# Mutations of a minibinder against a lipoyl-binding domain-containing protein

The target was a lipoyl-binding domain-containing protein from unclassified Bacteroidota.

Target sequence: MKIDAIINKRKAEIELISKVQNHYKIKVDDKTFDFDIITIGNGSYSIIYNNNSWDLEAAKSSGFNTYTVYKFGQSFKVEIEDALSKYKKNKDLRLHDGGNNIIAPMPGKIVKVLVTEGQKVKIGDTILIISAMKMESEFKSAVDGTIKKIHAKNDDIVNGEQLLVEIEAIELVETIEK

Starting binder sequence: GPDEPIIEVYEEEDPNGIPYYIIIITTPDGNLIVESIKNGVLIEVRMDSNDPEDRRLAFEYAREAMRRQ

Backbone model:
Amino acid sequence: MKIDAIINKRKAEIELISKVQNHYKIKVDDKTFDFDIITIGNGSYSIIYNNNSWDLEAAKSSGFNTYTVYKFGQSFKVEIEDALSKYKKNKDLRLHDGGNNIIAPMPGKIVKVLVTEGQKVKIGDTILIISAMKMESEFKSAVDGTIKKIHAKNDDIVNGEQLLVEIEAIELVETIEK
Amino acid sequence: GPDEPIIEVYEEEDPNGIPYYIIIITTPDGNLIVESIKNGVLIEVRMDSNDPEDRRLAFEYAREAMRRQ
């Protein structure tokens, strides 16, 4: 399991190589460490490394995937970046104009086109449904925008890489504060 | 909790080495949802099945779909 930890704007890649009872082999960037780690509870840990012992407390902070780690009167803010948080960033990222087209990924059949040309769409709106590989999939807008052109009709047999729908993204925030 | 969905995240690479993600959501009710987003296109496959073969096919579909975006 790989995660990124950010401490004072320094990123470290952390990988759990193995765990046997209390023995952890952990890779931090290019270096591997052998720790004995005992969880005391409520975010408290006892760590042994190189015949030294450290007592740490990790508490969840107000930020997403953010923790404060305490060590003998010192504190460190730690942000964790995992695959889920990266996906959420990508899903919320609004990239913008220039190619919000829906292209058939493989040969299949158009089950239904749910939009018309000129229709306004929001992120998550279903544009069309394709049947392929014994399943139906929804192709949704990942942008707020307007349906520019529709090249597909219900029941069409389509090929891979066939252009189906063109969507023109709007350039700005359209949402009023809530 | 035991009634929360299980979320699995897979990092993939397109032919140009650009990373993207495929999300698999297993609901407590036995529904399978496979989601991916790339280049302004969001794909969602919903299945009323948690069969390992259906899971594999839905993942392969999403991966193939994102390679073409």

Every structure and binding effect described here was computed rather than measured.

Trial 1. Three binder mutations were made together: Ile37 to Val, Met47 to Ser and Arg68 to Gln. Ile37, on strand 3, had touched target Lys91 and Ala142, while Met47, on strand 4, had no stable partner. Arg68, on the helix, had rested on target Pro105, hydrogen-bonded to its backbone and formed a salt bridge with Glu161. The combination was a predicted gain for binding and became the current lead. Val37 now touched target Asn90, Ser47 remained free, and Gln68 lay against target Ile103 and Pro105 without the polar bonds. Binder Glu64 also reached that proline. The gain could not be assigned to any one mutation.

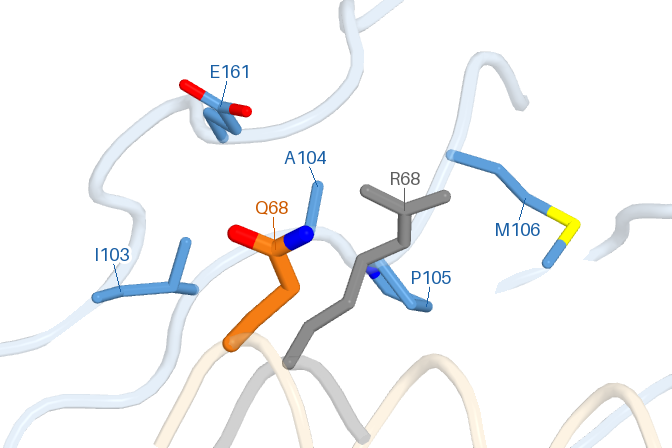
Arg68 to Gln, with the old side chain in gray, the new one in orange and target residues, including Ile103, Pro105 and Glu161, in blue. These views use one predicted model apiece and draw its polar contacts as dashes; only those that persist from model to model count as bonds in the text.

Trial 2. Binder Ile43, on strand 4 against target Ser137 and Phe139, was changed to Ser. With this mutation, the predicted hold on the target loosened sharply, and the current lead was kept. No reliable bound arrangement emerged. Serine was probably too small and polar to cover the phenylalanine ring.

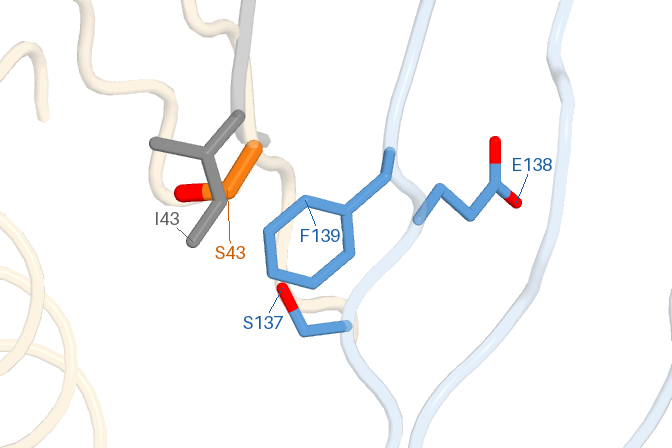
Ile43 to Ser beside target Ser137, Glu138 and Phe139.

Trial 3. Tyr61 to Asp altered a binder helix residue that touched target Pro105, Met106, Ala132, Met133, Ser137 and Phe139 and hydrogen-bonded to the serine. The variant's modelled grip loosened greatly, and it was discarded. The binder could not be placed with confidence, plausibly because a short, charged side chain suited this largely nonpolar patch poorly.

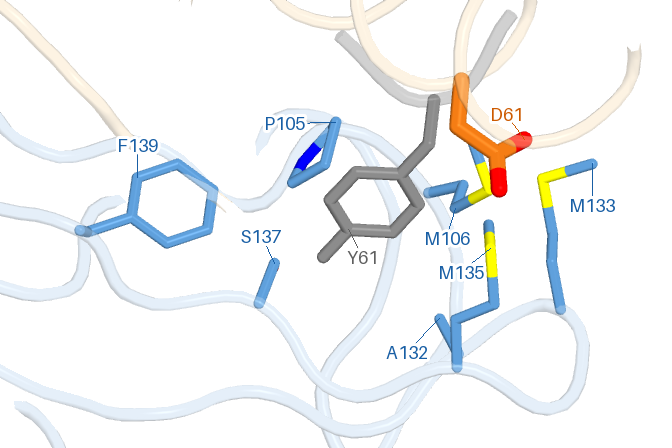
Tyr61 to Asp, overlaid on the earlier pose, with target Pro105, Met106, Met133 and Phe139.

Trial 4. Binder Glu44, on strand 4, was changed to Pro. It had shared a backbone hydrogen bond with target Glu138, despite their like charges, and a salt bridge with target Lys140. With proline introduced, predicted affinity fell steeply, and the current lead stood. No dependable complex was obtained. Proline lacks both an amide hydrogen and a charge, so it probably disrupted strand pairing as well as removing the salt bridge.

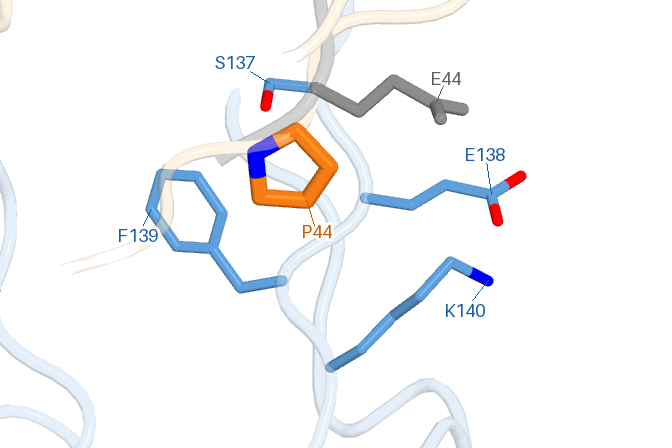
Glu44 to Pro near target Glu138 and Lys140.

Trial 5. Pro19 to Glu changed a position on binder strand 2 with no persistent target contact. The predicted result was improved binding, and the variant became the current lead. Glu19 did not engage the target either. Elsewhere, binder Arg46 gained a backbone hydrogen bond with target Glu136, binder Ser47 met target Met135, and binder Tyr61 lost its hydrogen bond to target Ser137. Removing proline may have made the binder's sheet more regular, although the contacts did not establish this.

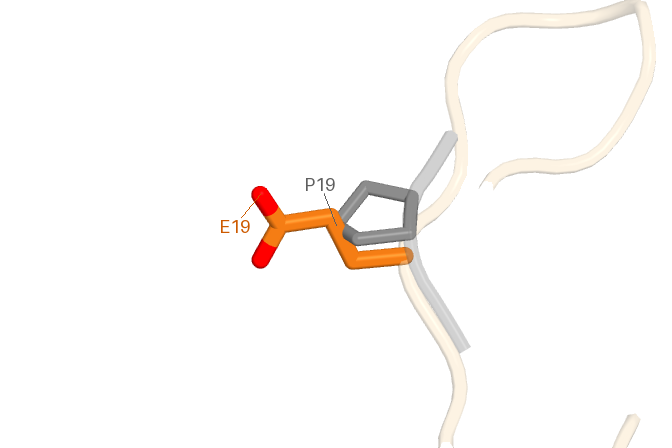
Pro19 to Glu, with no target residue near enough to be drawn.

Trial 6. Binder Ile23, on strand 2 against target Tyr87, was shortened to Val. The mutation was a computed gain for binding and was carried forward. Valine, also nonpolar and well suited to strands, touched the same tyrosine, so the contacts did not explain the improvement.

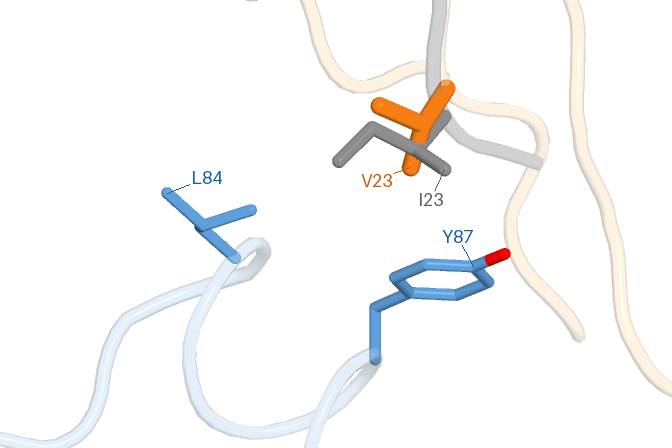
Ile23 to Val beside target Leu84 and Tyr87.

Trial 7. Leu42 to Glu replaced a residue on binder strand 4 that lay against target Lys140 and paired with its backbone. With this mutation, the modelled hold on the target tightened, giving a new current lead. Glu42 kept both interactions and added a salt bridge to target Lys91, while binder Val37 and Gln68 lost contacts with target Asn90 and Glu161, respectively. Placing a negative charge near two lysines was the likely benefit.

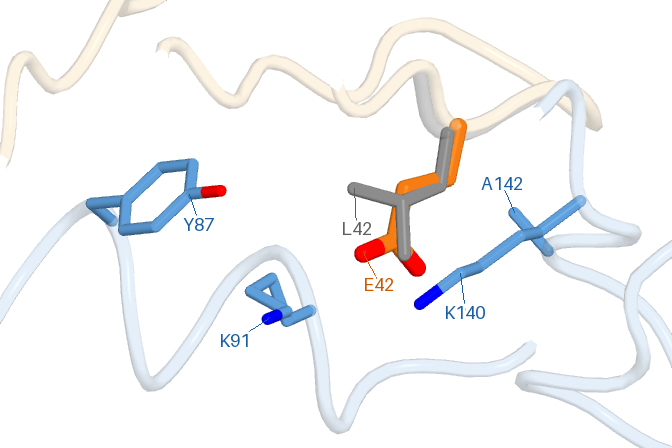
Leu42 to Glu with target Tyr87, Lys91, Lys140 and Ala142.

Trial 8. Binder Tyr61, still covering the target patch around Pro105, Met133 and Phe139, was changed to Gln. The variant's predicted grip loosened markedly, and it was not retained. Gln61 packed against only Met106 of the target and hydrogen-bonded to its Ser137. New contacts from binder Asp54 to target Met135 and binder Gln68 to target Glu161 also appeared. Apparently none of these replaced the broad surface of the ring.

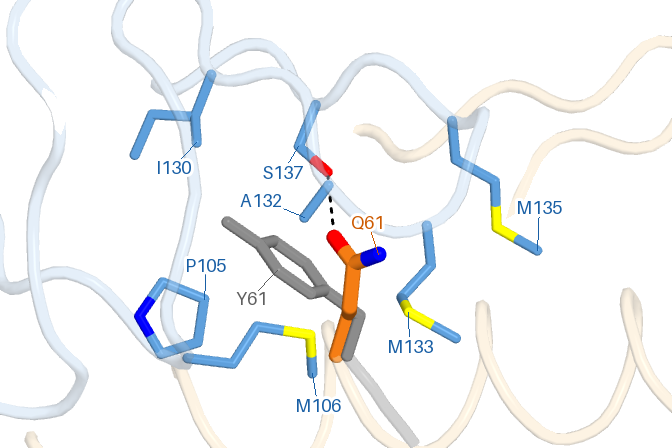
Tyr61 to Gln among target Pro105, Met106, Met133 and Ser137.

Trial 9. Val41 to Gly altered the start of binder strand 4, where valine rested on target Ile102. With glycine introduced, computed affinity fell substantially, leaving the current lead in place. The binder's position on the target became uncertain. Glycine removed a hydrophobic side chain and may also have made the strand too flexible to pair well.

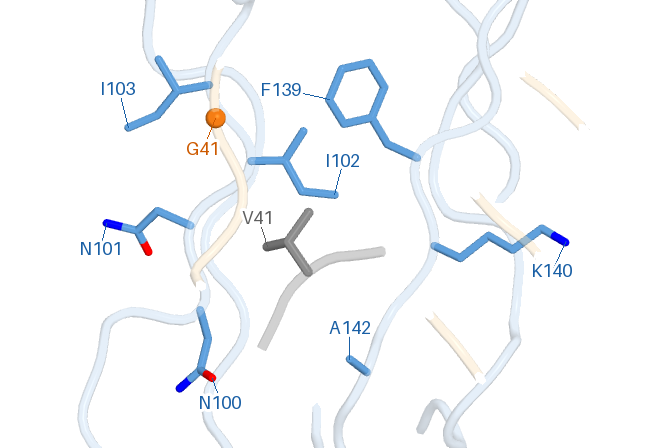
Val41 to Gly, overlaid on the earlier pose, near target Asn100, Ile102 and Phe139.

Trial 10. Binder Tyr61, whose target partners included Pro105, Ala132, Met133 and Phe139, was changed to Leu. The prediction was much poorer binding, and the mutation was dropped. Leu61 reached only target Ala132 and Met133. Binder Asp54 and Leu57 replaced Ser47 against target Met135, and binder Val41 met target Phe139. Alongside the Asp and Gln variants, this suggested that the site needed the size and flat shape of an aromatic ring as well as nonpolar character.

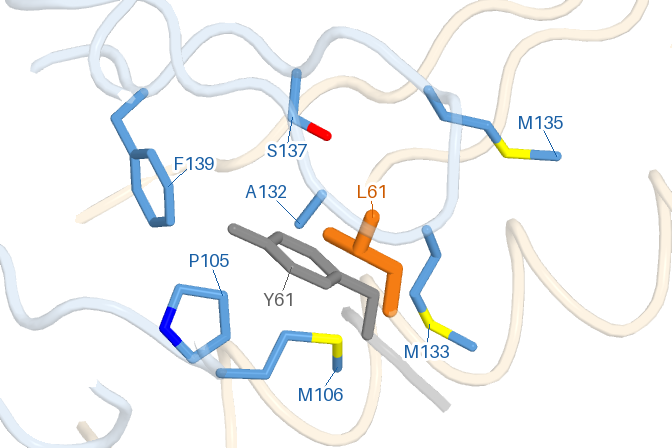
Tyr61 to Leu among target Pro105, Ala132, Met133 and Phe139.

Trial 11. Tyr21 to Phe removed the hydroxyl from a residue on binder strand 2 that touched target Lys86 and Tyr87. The mutation was predicted to be essentially binding-neutral and was not adopted. Phe21 preserved both contacts, suggesting that the hydroxyl contributed little.

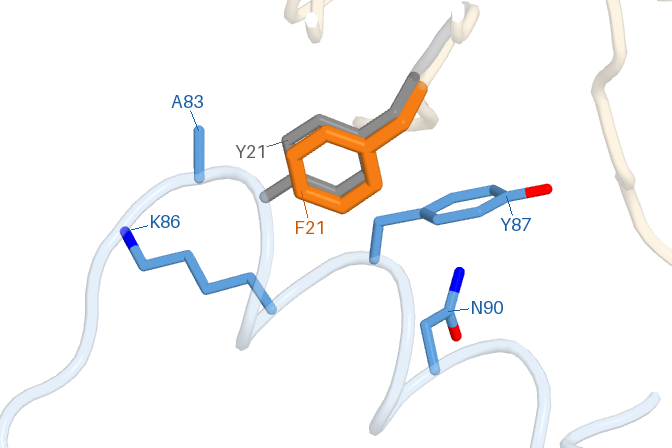
Tyr21 to Phe beside target Lys86 and Tyr87.

Trial 12. Binder Ile43, lying against target Ser137 and Phe139, was changed to Tyr. With this mutation, the computed hold loosened considerably, so isoleucine stayed. Tyr43 kept both partners and hydrogen-bonded to the serine, and binder Asn39, Val41 and Val45 gained contacts. However, binder Tyr61 lost target Pro105, Ser137 and Phe139. The added ring probably crowded Tyr61 off their shared surface, making tyrosine too large where serine had been too small.

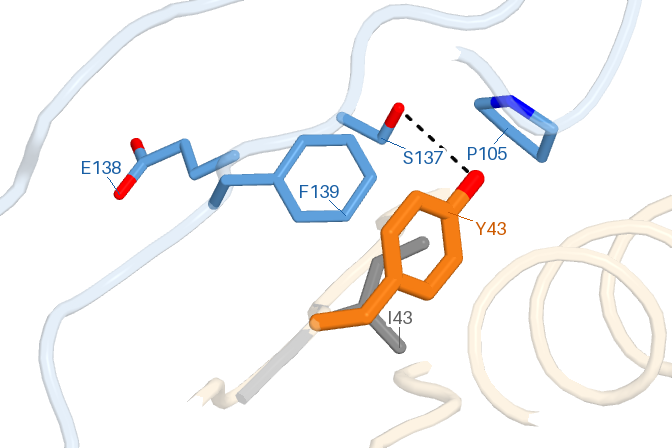
Ile43 to Tyr with target Pro105, Ser137 and Phe139.

Trial 13. Val37 to Gln changed a residue on binder strand 3 that by then touched target Lys91. The variant's modelled grip loosened, and the current lead was retained. Gln37 kept that contact and added a hydrogen bond to the backbone of target Asn90, so the contacts did not account for the loss. Immobilizing a flexible polar side chain may have cost more than the bond returned.

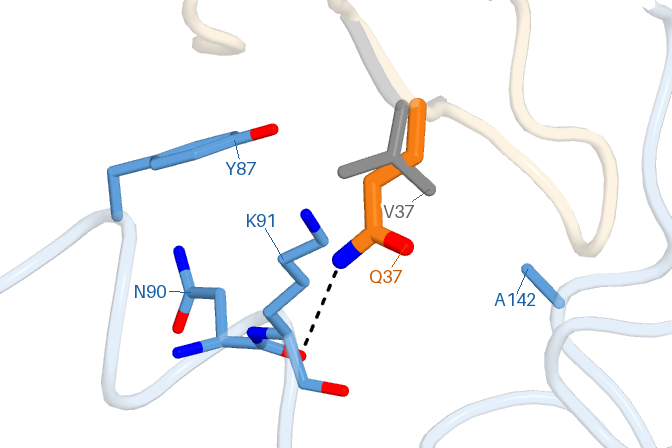
Val37 to Gln near target Asn90 and Lys91.

Trial 14. Binder Val9, on strand 1 against target Ala83 and Leu84, was changed to Ala. With alanine introduced, predicted affinity held roughly steady, and the current lead kept valine. Ala9 reached both residues of the target helix, so a methyl group appeared sufficient there.

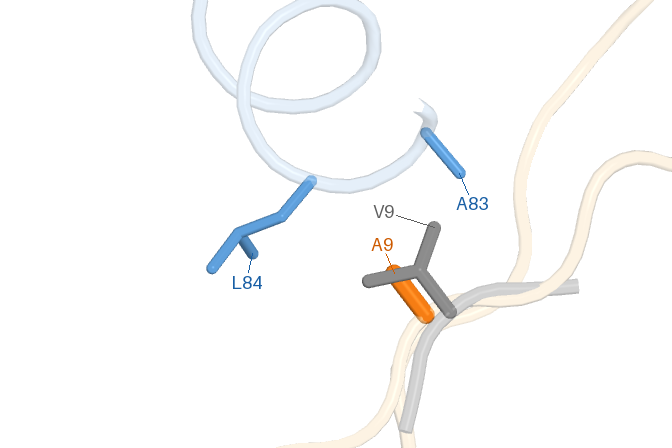
Val9 to Ala beside target Ala83 and Leu84.

Trial 15. Val9 to Ala, Glu35 to Asp and Val41 to Asn were combined in the binder. Val9 had touched target Ala83 and Leu84, and Val41 target Ile102. Glu35, on strand 3, had hydrogen-bonded to target Tyr87 and formed a salt bridge with Lys91. The net prediction was far poorer binding, and none was kept. Ala9 and Asp35 retained their partners, but Asn41 left target Ile102 to hydrogen-bond with Asn100. Despite new contacts, including a salt bridge from binder Glu11 to target Lys86, binder Gly40 and Arg46 lost their backbone bonds to target Ala142 and Glu136. Trials 9 and 14 made position 41 a likelier cause than position 9, but Asp35 could not be excluded.

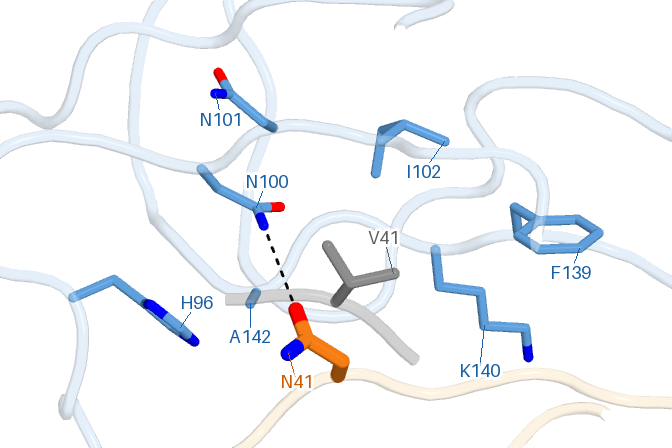
Val41 to Asn near target Asn100, Ile102 and Ala142.

Trial 16. Binder Ser47, on strand 4 against target Met135, was changed to Phe. The mutation was a large predicted loss for binding and was set aside. Phe47 found no lasting partner, and binder Arg46 and Gln69 lost hydrogen bonds to the backbones of target Glu136 and Asn101, although binder Val45, Leu57 and Tyr61 gained interactions. The bulky ring may have pried this end of the strand away.

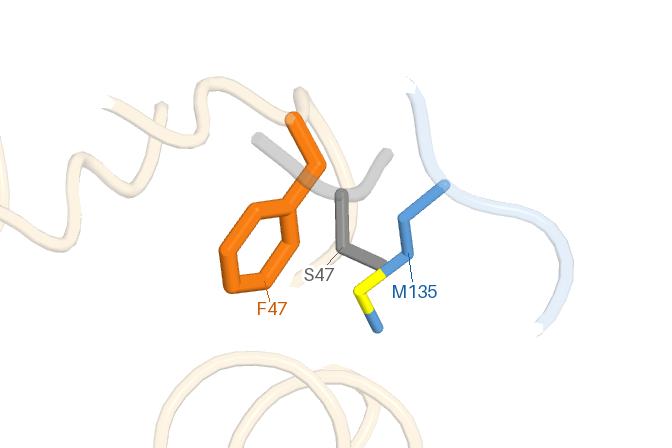
Ser47 to Phe beside target Met135.

Trial 17. Tyr21 to Leu replaced the binder ring that lay against target Lys86 and Tyr87. The variant's computed grip loosened, and tyrosine was kept. Leu21 touched only target Tyr87, while the backbone of binder Asn39 gained a hydrogen bond to target Asn100. Since phenylalanine had been tolerated, an aromatic ring was probably needed to span both helix residues.

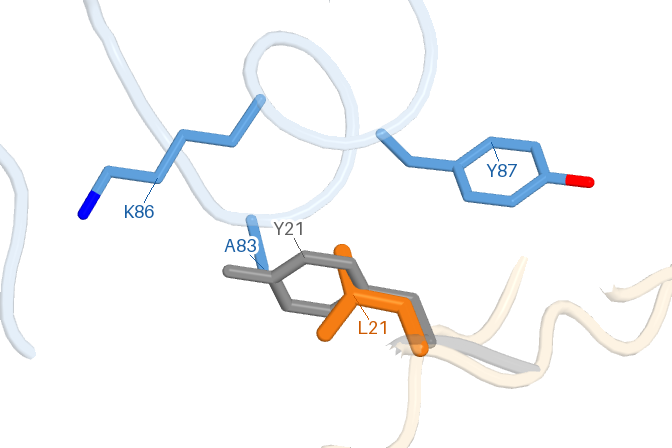
Tyr21 to Leu with target Ala83, Lys86 and Tyr87.

The best design was the one from trial 7, which had a confidently modelled interface and was predicted to bind far better than the starting binder. It carried Pro19 to Glu, Ile23 to Val, Ile37 to Val, Leu42 to Glu, Met47 to Ser and Arg68 to Gln.

Final binder sequence: GPDEPIIEVYEEEDPNGIEYYIVIITTPDGNLIVESVKNGVEIEVRSDSNDPEDRRLAFEYAREAMRQQ

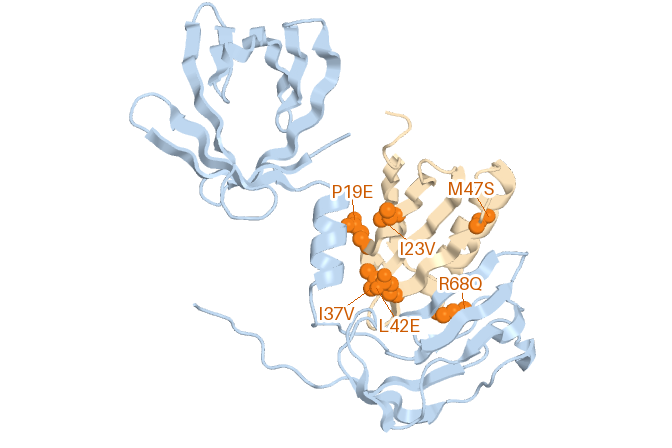
The final complex, with the target in pale blue, the binder in pale orange and side chains that differ from the start as orange spheres.

Overall, the predictions favored a binder that paired a strand with the target's, through backbone bonds from binder Gly40, Glu42, Glu44 and Arg46 to target Ala142, Lys140, Glu138 and Glu136, respectively. Along that strand they preferred branched nonpolar side chains, with Val41 on target Ile102 and Ile43 on target Phe139. Next to these, Tyr61 of the binder helix covered the target patch around Pro105 and Met133. Glutamates at binder positions 35, 42 and 44 complemented target Lys91 and Lys140.

Facing the target helix, the predictions favored an aromatic ring at binder position 21 and compact valines at 23 and 37, with either valine or alanine at 9. Away from the interface, they preferred glutamate to proline at 19. They disfavored proline at 44 in the pairing strand, glycine at 41, a small polar or large aromatic residue at 43, a bulky ring at 47, and every nonaromatic replacement tried at 21 and 61.